# Editing a minibinder against Cas6/Cse3/CasE

The target is Cas6/Cse3/CasE, a type I-E CRISPR-associated protein from Escherichia coli.

Target sequence: GAGRTSDGNGSHASTLKSPSYTKSVSWQHYPKQVEFQLQVGVPLYFRLRANPIKTILDNQKRLDSKGNIKRCRVPLIKEAEQIAWLQRKLGNAARVEDVHPISERLQYFSGDGKSGKIQTVCFEGVITINDAPALIDLVQQGIGPAKSMGCGLLSLAPL

Its site spans strands bearing Y45, R47 and S155 and loops bearing W27, Y30, F36 and L153.

The starting binder has three helices and 63 residues: MDEFERRLQQEFSMIVRSMESRKDLEELKEFLEKMLKKAKSKERRAVLKNMIEHAEYFMRRRQ

Predicted complex (target, then binder):
């Protein structure tokens, strides 16, 4: 539509004026209802425990059962790569303004004939919202792998 | 993981985003700690521990 004349006129060229998103939330055993609001351009504190990884081809080019070269997931160890991973996962939903990646100890798991280890990183800092509906989708989907190990939950708070 | 726990994960960020005071965050943390005492599965405990850490982080950011 022509010009900014109403909330929710959401062409990509005009998304910088997205209105607040409000949702009432309650949990069965938590006594308080809250309104969830996000606005484009608003900076927020954030925390995300994540498992930043990349997929590489097997260095010995061994094949899987379908004849494709095996793929391996390996952790990102360098802070610059971890931050780049985070910004890539956020995509256009938010921009990282400040971030401190905090590598945690390797976590080991075992069970059902499987064993392994994961490297987790806690990201803490400030983001600015570019696309509120997109950010809400990311919050609801979770970010990155290892969600069953407590990774992937993006939390936000006012400055 | 049951439907309540899935909704808890999906809605936690909305709840924390809306907390304006340290007292609210303390109450949320106490609620989560009670849930953690009752949690039996490894996955549920990991999720709850992470949520408690989120609350603690935002409490430290409140002045």
């Amino acid at each position: 539509g022509a010009g900014r004349t109403s909330d929710g006129n959401g062409s990509h060229a005009s998304t910088l004026k997205s209105p607040s998103y409000t949702k009432s939330v309650s949990w069965q055993h938590y006594p308080k209802q809250v309104e969830f609001q996000l606005q484009v351009g608003v900076p927020l504190y954030f925390r995300l425990r994540a498992n930043p990884i990349k997929t590489i081809l097997d260095n010995q080019k061994r094949l899987d059962s379908k004849g494709n070269i095996k793929r391996c997931r390996v952790p990102l160890i360098k802070e610059a790569e971890q931050i780049a991973w985070l910004q890539r996962k956020l995509g256009n939903a938010a921009r990282v303004e400040d971030v401190h990646p905090i590598s945690e100890r390797l976590q080991y798991f075992s069970g059902d004939g499987k064993s392994g280890k994961i490297q987790t990183v806690c990201f803490e800092g400030v983001i600015t919202i570019n696309d509120a509906p997109a950010l809400i989708d990311l919050v609801q989907q979770g970010i990155g792998p290892a969600k069953s190990m407590g990774c992937g939950l993006l939390s936000l708070a006012p400055l | 993981m049951d439907e309540f726990e899935r909704r808890l994960q999906q809605e936690f960020s909305m709840i924390v985003r809306s907390m304006e005071s340290r007292k609210d965050l303390e109450e949320l943390k106490e609620f989560l700690e009670k849930m953690l005492k009752k949690a039996k599965s490894k996955e549920r405990r990991a999720v709850l521990k992470n949520m408690i850490e989120h609350a603690e982080y935002f409490m430290r950011r409140r002045q």

All structures and binding outcomes here are computed, not measured. Each variant is made from, and compared with, the best design so far. Edits always name binder residues and carry forward only where stated.

## E53→K

What does E53→K do to affinity?

Result: Predicted affinity falls sharply. This helix 3 glutamate forms a salt bridge with target R47. With lysine, no reliable pose emerges, plausibly because two positive charges now meet.

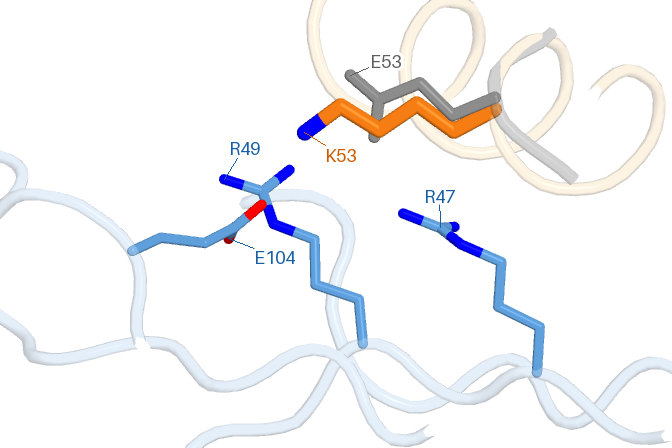
E53→K beside target R47, R49 and E104, with the old side chain gray, the new orange and target residues blue. In every panel, a dashed line is a polar contact in that particular model; the discussion ignores those that don't recur across predictions.

## H54→Q

Is binding tighter, looser or the same with H54→Q?

Result: Looser, as modelled. This helix 3 histidine rests against target R47, L153 and S155, hydrogen-bonding to S155 and the L153 backbone. Glutamine leaves the pose uncertain and may be too flexible to reproduce that fit.

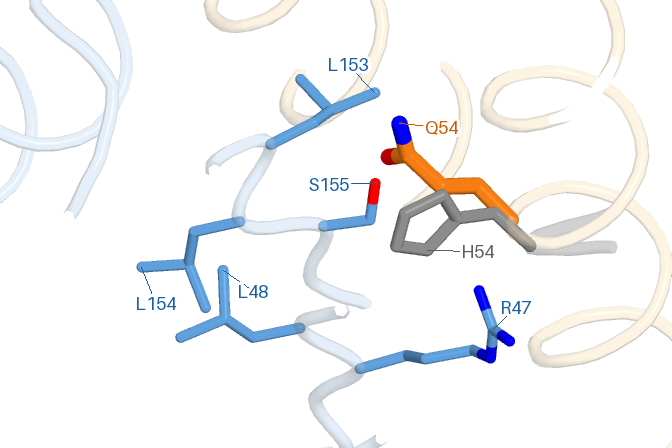
H54→Q near target R47, L153 and S155.

## L8→V

Would L8→V make a stronger or weaker binder?

Result: Neither; predicted binding is comparable. Shortening this helix 1 side chain removes its contact with target W27, which appears dispensable.

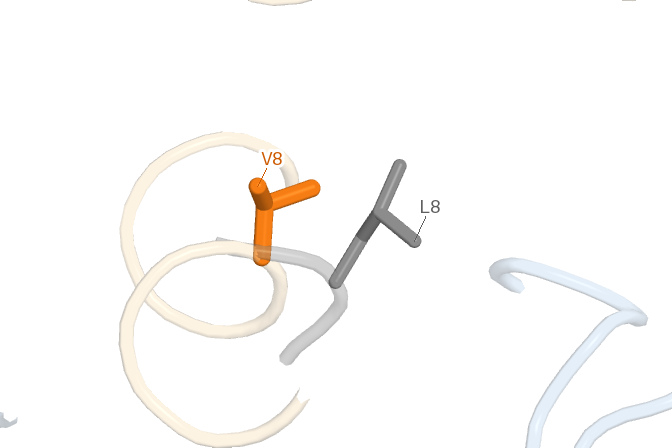
L8→V, with no target residue close enough to draw.

## Y57→M

How does Y57→M affect affinity?

Result: It reduces predicted affinity. The helix 3 tyrosine lies against target R47 and E124. Methionine gives no dependable pose, perhaps because this surface suits a flat ring.

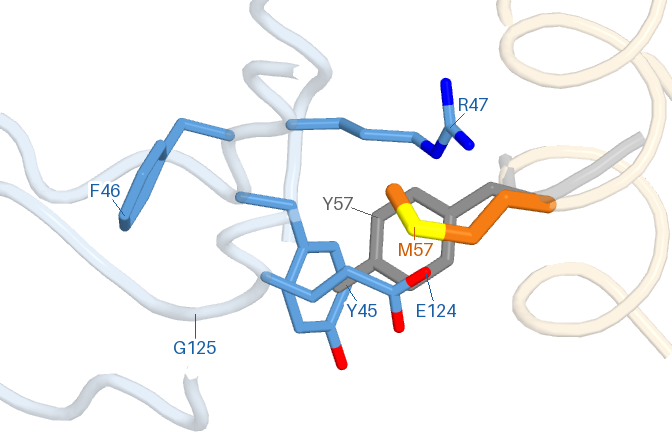
Y57→M beside target Y45, R47 and E124.

## F12→I

What is the verdict on F12→I: tighter, looser or the same?

Result: Looser in the prediction. Phenylalanine on helix 1 touches target W27 and L153, while isoleucine holds neither steadily. Binder I15 and L28 also lose target W27, suggesting that the ring organizes a hydrophobic cluster.

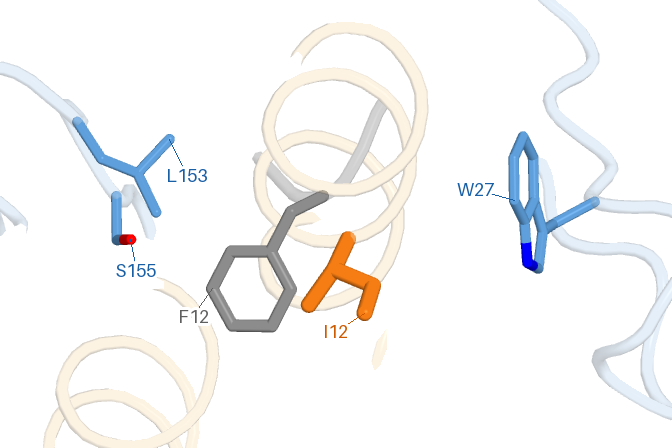
F12→I near target W27, L153 and S155.

## F58→Q

Is the binder stronger or weaker with F58→Q?

Result: Much weaker, as computed. This helix 3 ring nestles among target Y45, F46, S155, L156 and A157. Polar glutamine probably cannot replace that largely hydrophobic packing, and the binder's placement becomes uncertain.

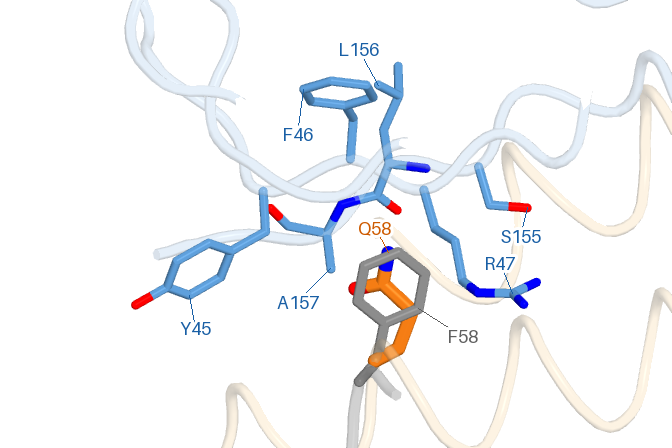
F58→Q among target Y45, F46, L156 and A157.

## Y57→W

What happens to affinity with Y57→W?

Result: Predicted affinity drops. Tyrosine's fit against target R47 and E124 gives way to an unreliable pose. Since methionine also fares worse, ring size may matter as well as aromatic character.

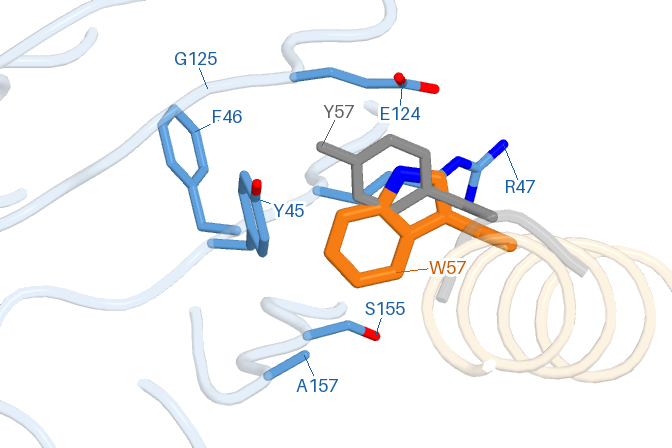
Y57→W near target Y45, R47 and E124.

## H54→D

Does H54→D tighten binding, loosen it or leave it alone?

Result: Modelled binding is much tighter. Aspartate gives up histidine's contacts with target L153, keeps a hydrogen bond to S155 and adds a salt bridge to R47. Neutral glutamine fares worse here, so charge is the likely benefit. This edit carries forward.

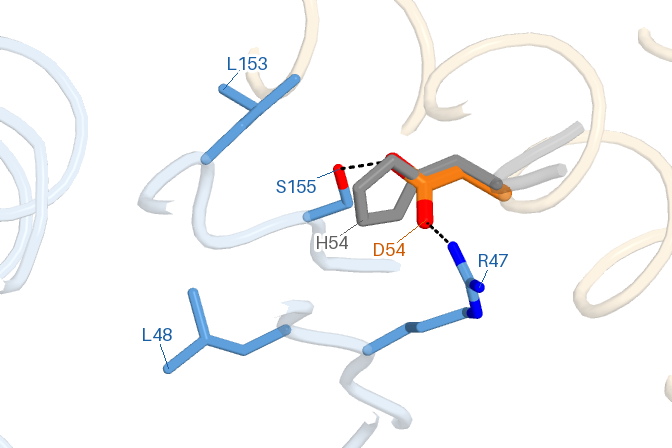
H54→D beside target R47, L153 and S155.

## V47→Q

Would V47→Q give a stronger or weaker binder?

Result: Far weaker, by prediction. Valine on helix 3 only grazes target K147 and G150; glutamine brushes target Y45 in a different pose. Such faint contacts do not explain the loss.

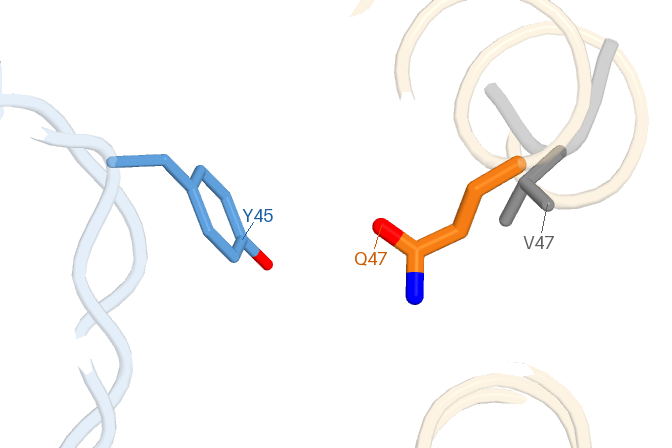
V47→Q with target Y45.

## L28→I

What does L28→I do to affinity?

Result: It greatly reduces computed affinity. Leucine on helix 2 sits against target W27 and Y30, whereas isoleucine yields no trustworthy pose. Branching nearer the backbone may disturb the packing or the helix.

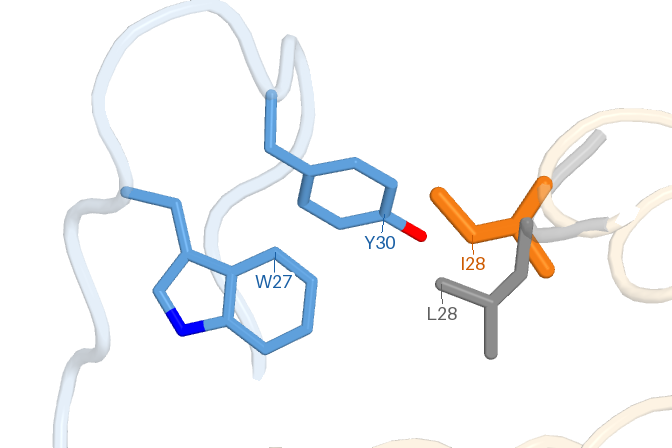
L28→I beside target W27 and Y30.

## S18→K + F31→L + D54→Q

Is binding tighter, looser or the same with S18→K + F31→L + D54→Q?

Result: Far looser, as predicted, with an uncertain pose. Beforehand, binder S18 on helix 1 touches target V34, binder F31 on helix 2 meets target W27, H29 and Y30, and binder D54 pairs with target R47. Removing that salt bridge probably hurts, but the edits' effects cannot be separated.

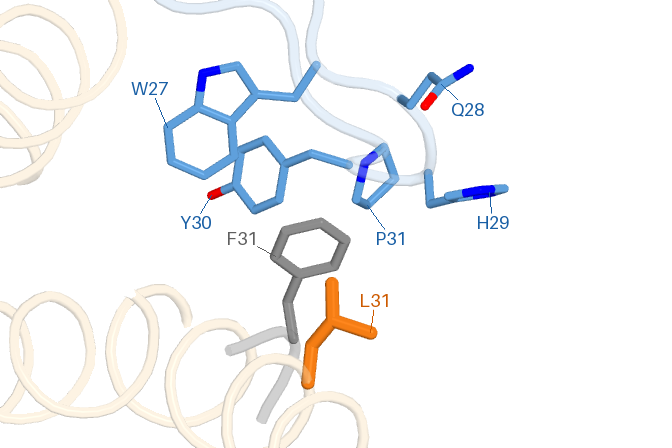
F31→L near target W27, H29 and Y30.

## R7→L

Does R7→L make the binder stronger or weaker?

Result: Neither; expected binding is similar. The helix 1 arginine skims target S26, and leucine finds no lasting partner. The pose shifts and binder L8 and F12 lose target W27, apparently at little net cost.

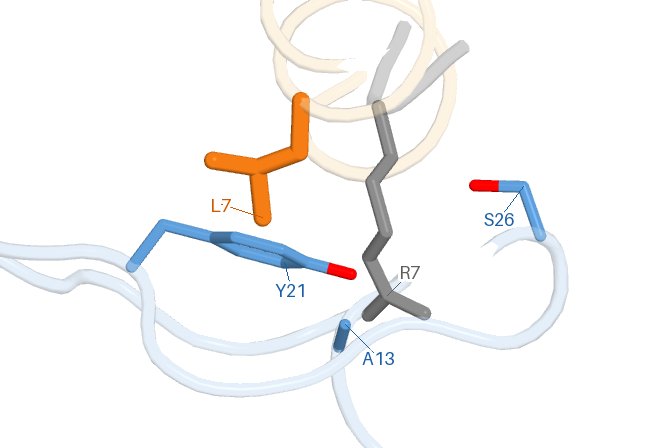
R7→L with target A13, Y21 and S26.

## R17→Y

How does affinity respond to R17→Y?

Result: Predicted affinity rises. Like arginine, this helix 1 tyrosine contacts target F36, L38 and L156. It also reaches target P158 and hydrogen-bonds to the backbone of Q37, while a backbone bond to L156 disappears as the pose shifts. A ring plausibly suits this nonpolar patch. The edit is kept.

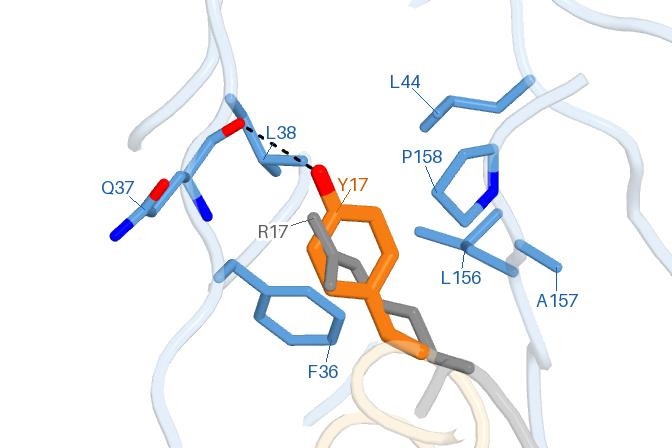
R17→Y among target F36, Q37, L38, L156 and P158.

## E11→K + Y17→R + F58→D

What is the verdict on E11→K + Y17→R + F58→D: tighter, looser or the same?

Result: Much looser in the model, with no reliable placement. Binder E11 on helix 1 scarcely reaches target L16, but the other edits remove well-packed rings on either side of target L156. Earlier variants suggest that both removals hurt, with aspartate putting a charge against a largely nonpolar patch.

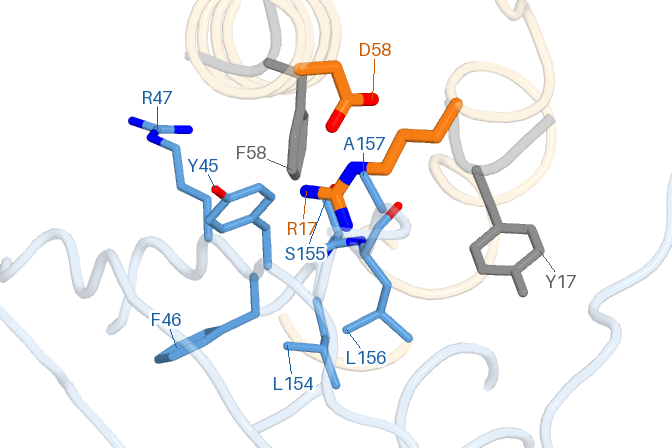
Y17→R + F58→D near target Y45, F46, L156 and A157.

## E53→I

Would you call the binder stronger or weaker after E53→I?

Result: Neither; computed binding is comparable. Isoleucine replaces the salt bridge to target R47 with packing and removes a like charge near target E104. Given lysine's outcome, avoiding positive charge here seems more important than keeping negative charge, at least with binder D54 present.

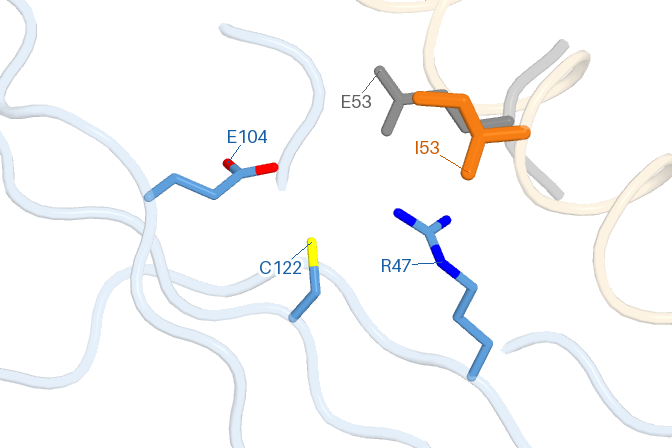
E53→I beside target R47, E104 and C122.

## M14→Q + E27→K + Y57→F

What does M14→Q + E27→K + Y57→F do to affinity?

Result: It raises predicted affinity. On helix 1, binder Q14 keeps target F36 but loses V34. On helix 2, position 27 moves from target S26 to W27. Binder F57 retains packing against target R47 and E124 without tyrosine's hydrogen bonds to the F46 and G125 backbone. Binder R7 and S18 also gain hydrogen bonds, to target P31's backbone and Y30 respectively. No single edit can be credited, and all three carry forward.

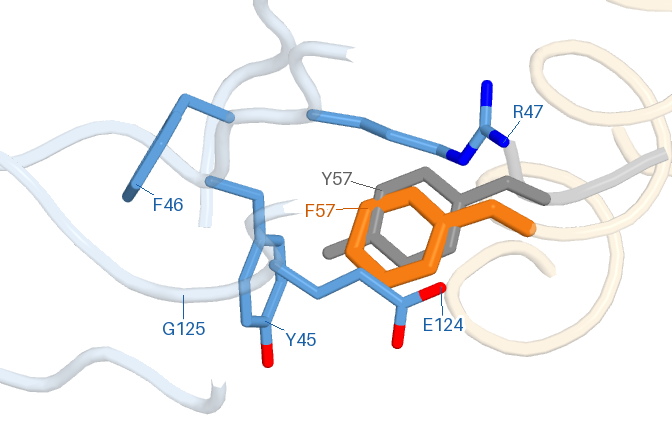
Y57→F near target F46, R47, E124 and G125.

## Q14→D

Is binding tighter, looser or the same with Q14→D?

Result: Far looser, as modelled. Position 14 swaps target F36 for V34, the pose shifts, and the newly gained hydrogen bonds from binder R7 and S18 vanish. A short, charged side chain may suit this nonpolar spot less than methionine or glutamine does.

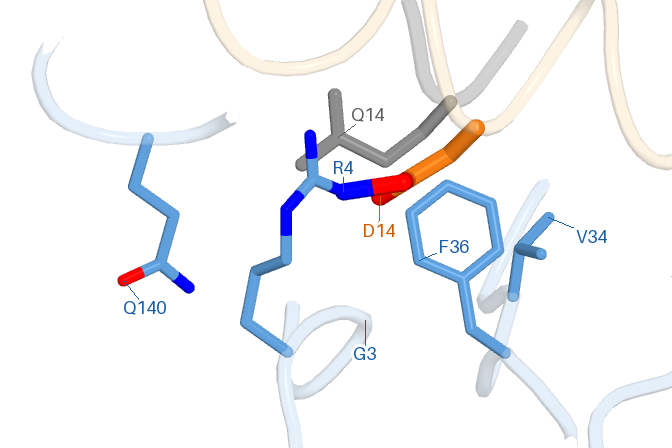
Q14→D with target V34, F36 and Q140.

## Y17→V

Would Y17→V make a stronger or weaker binder?

Result: Weaker, by prediction. In a shifted pose, valine touches target L16, F36 and L156 but loses L38, P158 and the hydrogen bond to Q37. It is probably too short to span the patch.

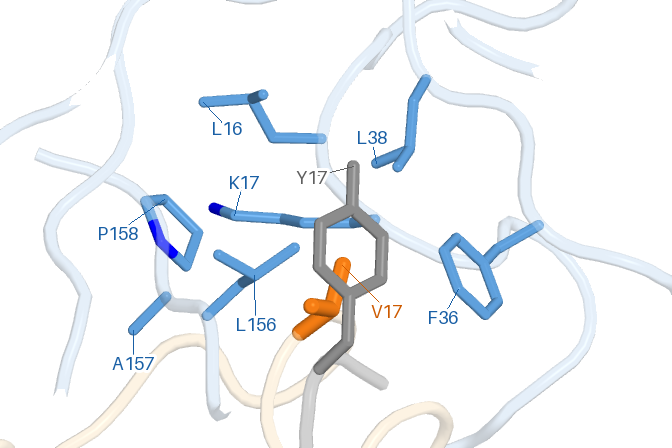
Y17→V among target L16, F36, L38, L156 and P158.

## F4→Y + S13→L + S18→M

How does F4→Y + S13→L + S18→M affect affinity?

Result: It lowers predicted affinity. All three sit on helix 1. Position 4 loses target W27 and Y30. Position 13 trades a hydrogen bond to target L154's backbone for packing against F36, V139 and S155. Position 18 keeps target V34 but loses its bond to Y30. The pose shifts, and no edit can be singled out.

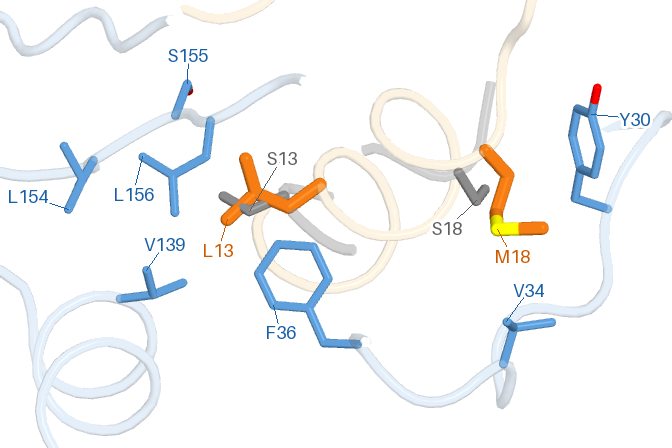
S13→L + S18→M near target Y30, V34, F36 and L154.

## The resulting design

The best design overall carries M14→Q + R17→Y + E27→K + H54→D + Y57→F and is predicted to bind far better than the start.

Final sequence: MDEFERRLQQEFSQIVYSMESRKDLEKLKEFLEKMLKKAKSKERRAVLKNMIEDAEFFMRRRQ

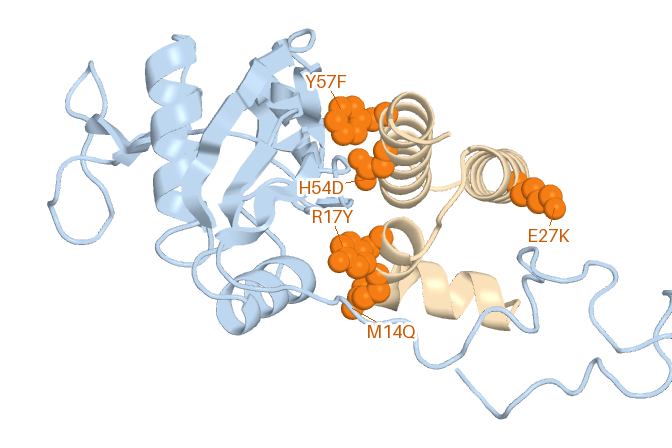
The final complex, with the target pale blue, the binder pale orange and side chains that differ from the start as orange spheres.

## What this target wants

On helix 3, the predictions favor aspartate at 54, pairing with target R47 and S155, and phenylalanine at 58, against target Y45 and L156. Position 57 suits tyrosine or phenylalanine over methionine or tryptophan. Position 53 accepts glutamate or isoleucine.

Across the target's loops, they favor tyrosine at binder position 17, spanning target F36 to P158, along with phenylalanine at 12, leucine at 28 and an uncharged side chain at 14. Binder positions 7 and 8 tolerate the edits tried.

The predictions argue against positive charge at binder position 53, aspartate at 14, glutamine at 47 or 54, and polar residues at 58. They also disfavor side chains that branch near the backbone at 12, 17 and 28, where shape appears to matter as well as hydrophobicity.